Designing a nanobody against the GTPase Der

The target is the EngA-type G domain of the GTPase Der from Caldicellulosiruptor saccharolyticus.

Target sequence: PTVAIVGRPNVGKSTLFNRLIGERRAIVDDTPGITRDRIVGETEWRGITFNVIDTGGIEPYSEDIILKQMRRQAQFAIDMSDVIIFMVDGKTGLTDADREVANMLRVSKKPIVLAVNKIDNISEQPIIYEFYELGLSDPIPMSAEHGSGVGDVLDAVVSYFDKVG

Starting nanobody, numbered sequentially along its chain: QVQLVETGGGLVQAGGSLRLSCAASGNIGIVNLNGWYRQAPGKQRELVAAISGSGKIYYADSVQGRFTISRDNAKNAVYLQMNSLTPEDTAVYFCNAIVGDEDSGLEPLKYWGQGTQVTVSS

All structures and binding changes here are computed predictions, not measurements.

1. Which direction does predicted binding move with G105->L in CDR3? Prediction: Downward. The binder's G105 only brushes target R106, V107 and K109, and with leucine the model cannot place the nanobody reliably. The loop may miss glycine's flexibility in this setting. The starting design remains the running best.

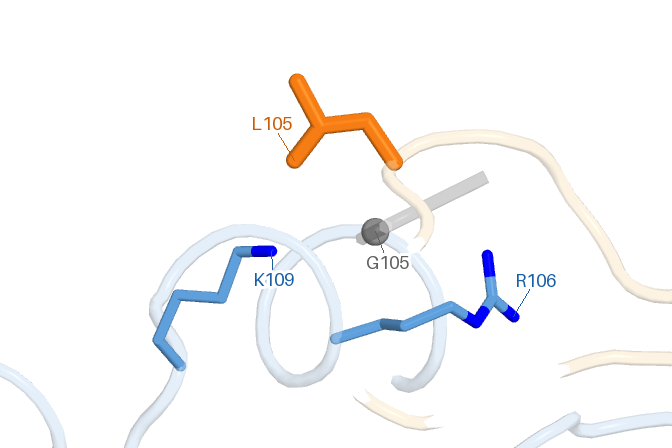
G105->L, laid onto the earlier pose near target R106 and K109, with the old side chain gray, the new one orange and target residues blue. In every panel, a dashed line is a polar contact in that particular model; the text counts only contacts that most of the models share.

2. Do L33->F in CDR1 and S104->Q in CDR3 leave modelled binding intact? Prediction: No, they impair it. Binder L33 rests against target Y129 and Y132, while S104 grazes target K109. With both side chains enlarged, no dependable arrangement emerges. Crowding at the tyrosines is plausible, but either substitution could be responsible.

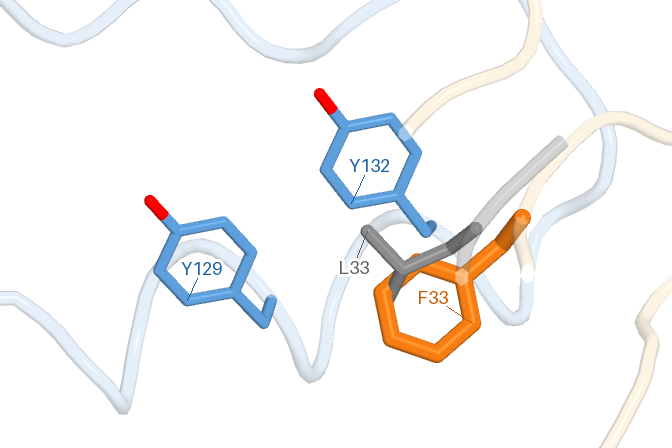
L33->F beside target Y129 and Y132.

3. In the model, do the CDR3 substitutions L106->P and K110->E tighten or loosen the complex? Prediction: They loosen it. Binder L106 hardly meets target R106, but K110 packs against target E133 and forms a salt bridge with it. The variant's placement is uncertain. Glutamate facing glutamate would turn attraction into repulsion, though the proline may also contribute.

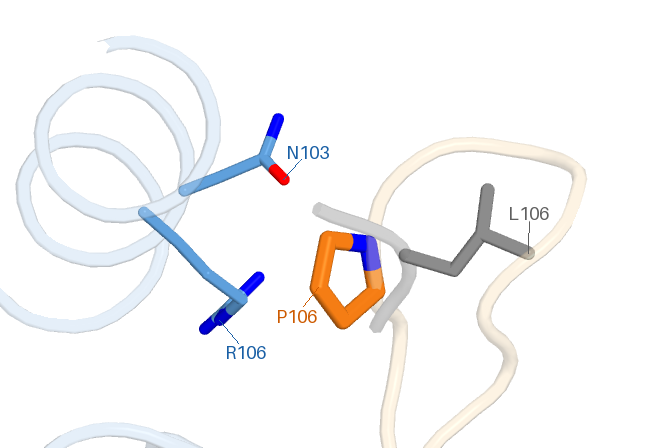
L106->P near target N103 and R106.

4. Is S104->T in CDR3 expected to give the target a stronger partner than the running best? Prediction: No, a roughly equivalent one. The binder's serine skims target K109, and threonine makes no consistent contact. An extra methyl group seems to matter little here, and serine stays.

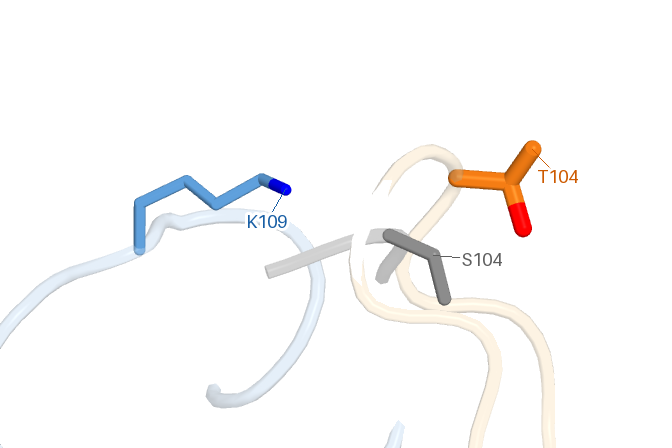
S104->T near target K109.

5. Which way does computed binding move with L106->F alone? Prediction: Downward. The binder's CDR3 leucine has only a glancing contact with target R106, yet phenylalanine leaves the model unsure where the nanobody sits. So faint a contact does not explain the loss.

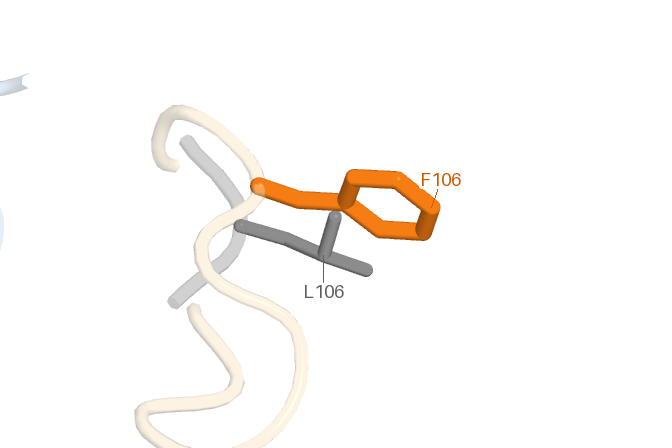
L106->F, with no target residue close enough to be drawn.

6. Does predicted binding survive Y58->H in CDR2 together with L106->F? Prediction: No, it is impaired. Binder Y58 lies against target P126 and Y129, a ring-rich surface suited to an aromatic partner, and L106 grazes target R106. The variant finds no convincing fit. Histidine is smaller and more polar than tyrosine, but L106->F is already unfavorable alone, so histidine's share is unknown.

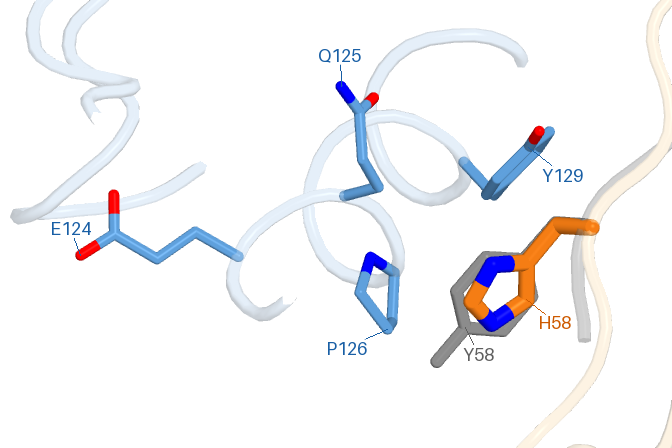
Y58->H near target E124, Q125, P126 and Y129.

7. Does pairing Y58->H with G105->P tighten or loosen the modelled complex? Prediction: It loosens it. The binder gives up the tyrosine that covers target P126 and Y129, while rigid proline replaces the CDR3 glycine near target R106, V107 and K109. No reliable placement results, and the two effects cannot be separated. The starting design is still the running best.

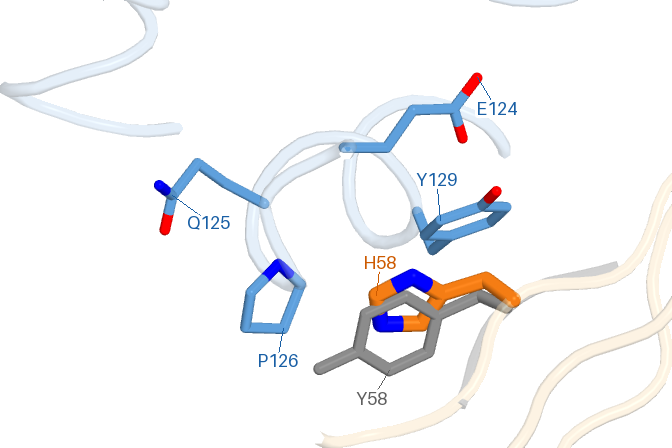
Y58->H, laid onto the earlier pose near target E124, Q125, P126 and Y129.

8. Do N32->L in CDR1 and G105->L make a stronger predicted partner? Prediction: Yes, a stronger one. Binder N32 brushes target Y132, and L32 brushes both Y132 and G135. Binder L105 stays lightly against target R106 and V107 but leaves K109. Elsewhere, binder K56 gains packing on target D138, P108 gains packing on target E133, and E107 forms a salt bridge with target R99. Since G105->L alone is unfavorable, N32->L makes the difference in this pair, perhaps because a nonpolar side chain suits the tyrosine's edge. Both substitutions enter the running best.

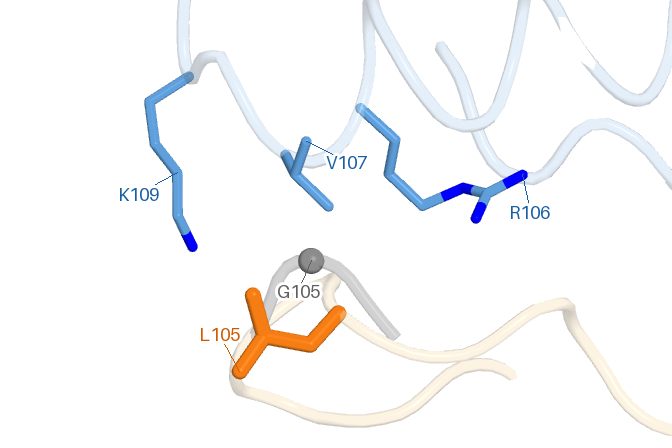
G105->L beside target R106, V107 and K109.

9. Where does predicted binding go with L33->I in CDR1? Prediction: Downward. Like leucine, the binder's isoleucine packs on target Y129 and Y132. Binder Y37 gains contact with Y129, while Y58 leaves target P126 and Y129 to pack on and hydrogen bond with Y132. Branching close to the backbone may fit poorly here, though the contacts give no clear cause. Leucine stays.

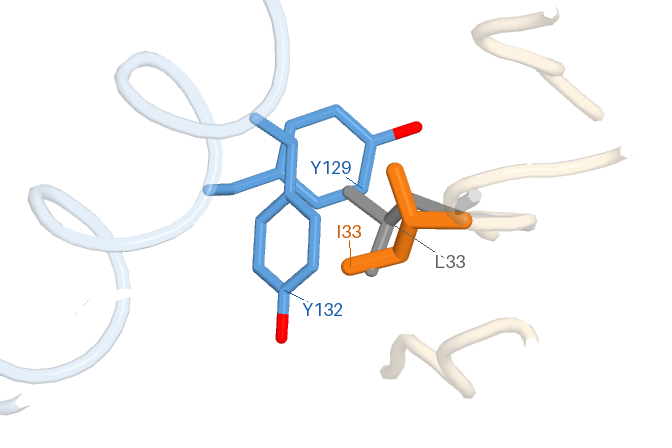
L33->I beside target Y129 and Y132.

10. Do S52->R and S54->H in CDR2 leave computed binding intact? Prediction: No, they impair it severely. Binder S52 sits against target Y132, and S54 hydrogen bonds to target D138 in a loop. With the replacements, the model settles on no trustworthy complex. Arginine might seem attractive near an aspartate, but the two bulky side chains probably need more room than the serines occupy. Neither is tested alone.

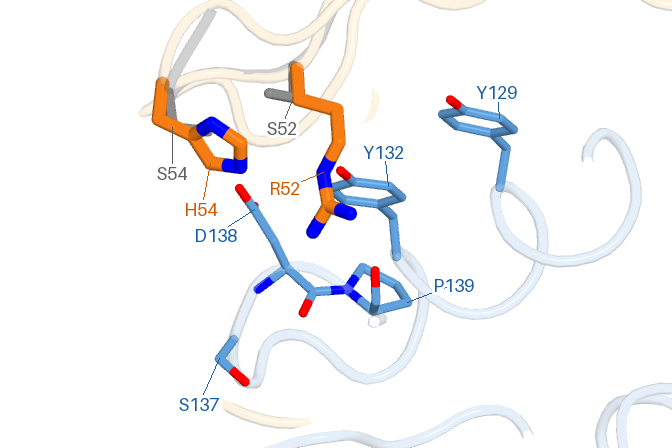
S52->R and S54->H, laid onto the earlier pose near target Y129, Y132, S137, D138 and P139.

11. In the model, does L32->M in CDR1 tighten or loosen the complex? Prediction: It loosens it. Binder L32 lightly touches target Y132 and G135, whereas methionine packs more fully on G135 and loses Y132. Both are nonpolar, so leucine's shape may be what suits this spot, and it is kept.

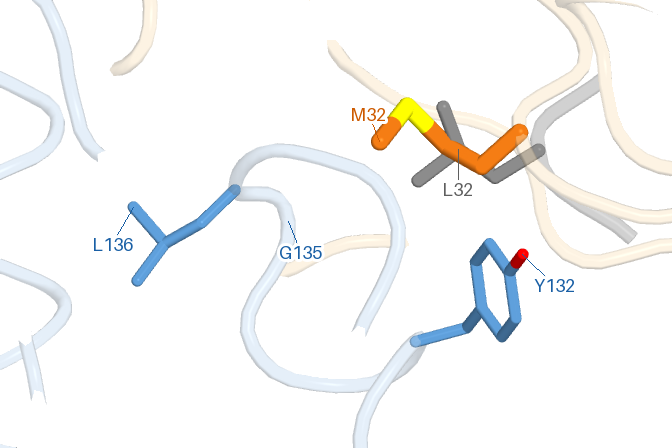
L32->M near target Y132, G135 and L136.

12. Is E107->P in CDR3 expected to give the target a stronger partner? Prediction: Yes, a stronger one. The binder gives up its salt bridge with target R99, and proline only grazes N103 and R106 on a target helix. These contacts do not account for the gain. Proline may hold the loop in a useful shape, and an exposed salt bridge is often worth little. P107 joins the running best.

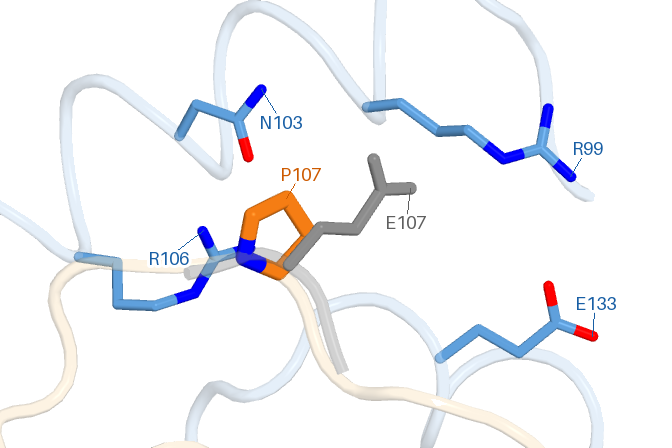
E107->P near target R99, N103, R106 and E133.

13. Which direction does modelled binding move with L33->G in CDR1? Prediction: Upward. The leucine's packing on target Y129 and Y132 disappears, and binder G33, N34 and G35 form backbone hydrogen bonds with Y129. Binder Y37 also packs on that tyrosine, while Y58 moves off target P126 and Y129. Removing the side chain appears to let Y129 reach the binder's backbone. Similar changes at Y37 and Y58 accompany the unfavorable isoleucine, so the backbone bonds are the likelier explanation. G33 is carried forward.

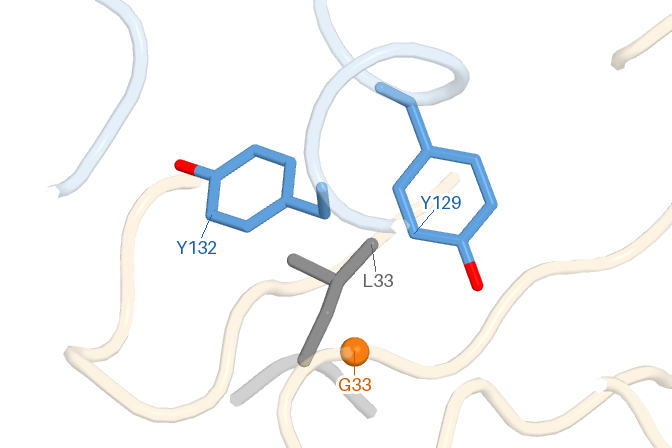
L33->G beside target Y129 and Y132.

14. Does predicted binding withstand Y58->W in CDR2 with I98->N in CDR3? Prediction: No, it suffers greatly. Binder Y58 now packs on target Q125, I128 and Y132 and hydrogen bonds to Y132, while I98 lies against target Y129, Y132 and E133. The variant cannot be positioned with confidence. Tryptophan adds bulk and lacks the hydroxyl, and asparagine puts a polar group against aromatic rings. Either could be costly.

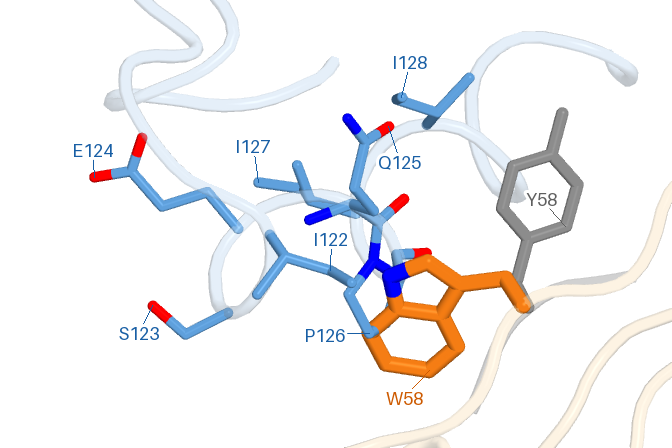
Y58->W, laid onto the earlier pose near target residues I122 through I128.

15. Does I98->D alone tighten or loosen the computed complex? Prediction: It loosens it sharply. The binder's isoleucine offers a nonpolar surface to target Y129, Y132 and E133, and with aspartate no credible arrangement is found. Burying a negative charge against two rings and beside a glutamate is the likely penalty. I98 stays.

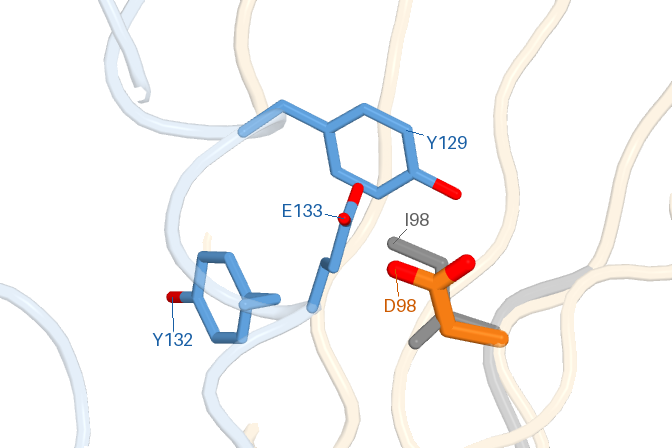
I98->D, laid onto the earlier pose near target Y129, Y132 and E133.

16. Does G33->A in CDR1 make a stronger predicted partner than the running best? Prediction: No, a weaker one. Alanine packs on target Y129 and Y132, but binder positions 33 and 34 lose their backbone hydrogen bonds to Y129. A new backbone bond between binder L106 and target R106 does not make up for this. Even a methyl group seems to obstruct the tyrosine, so glycine stays.

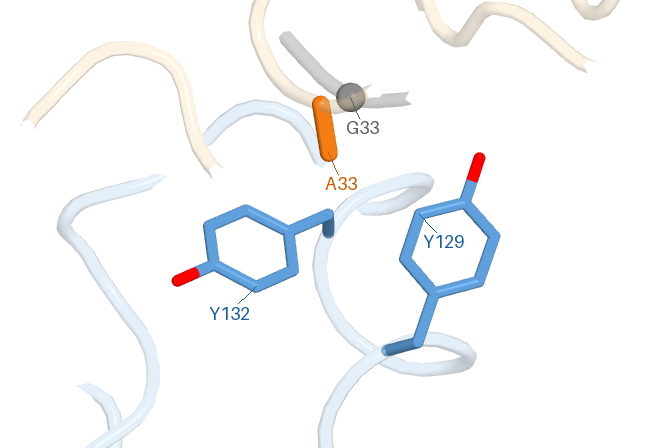
G33->A beside target Y129 and Y132.

The best design overall carries N32->L, L33->G, G105->L and E107->P. It is predicted to bind far better than the starting design, with moderate confidence in the modelled interface.

Final nanobody: QVQLVETGGGLVQAGGSLRLSCAASGNIGIVLGNGWYRQAPGKQRELVAAISGSGKIYYADSVQGRFTISRDNAKNAVYLQMNSLTPEDTAVYFCNAIVGDEDSLLPPLKYWGQGTQVTVSS

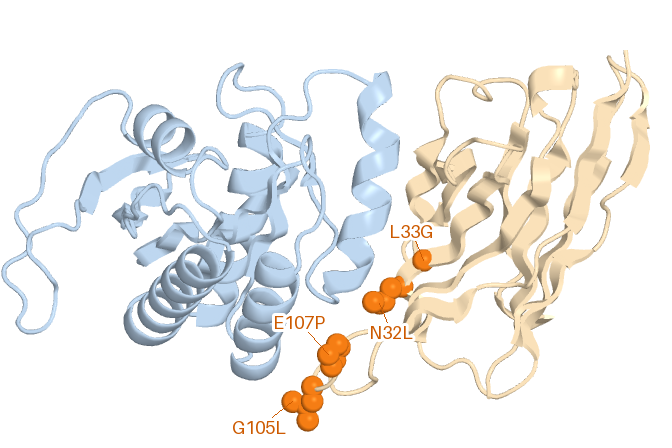
The whole final complex, with the target pale blue, the binder pale orange and the side chains that differ from the start as orange spheres.

The predictions favor a binder built around the target's helical Y129, Y132 and E133. Glycine at binder position 33 appears to open the backbone of residues 33 to 35 to target Y129, which also hydrogen bonds with binder N96 and packs against Y37, L47 and A50. Nonpolar I98 covers both target tyrosines, aromatic Y58 packs on and hydrogen bonds with target Y132, and positively charged K110 pairs with target E133. Small serines at binder positions 52 and 54 meet target Y132 and D138. At the edges, the model prefers proline at binder position 107 and leucine at 32, with L105 favorable only in the company of L32.

The predictions argue against a side chain at binder position 33, a negative charge at 98, methionine at 32 and phenylalanine at 106. Enlarging the CDR2 serines, replacing Y58 and reversing the charge of K110 also look risky, although these are tested only in combinations.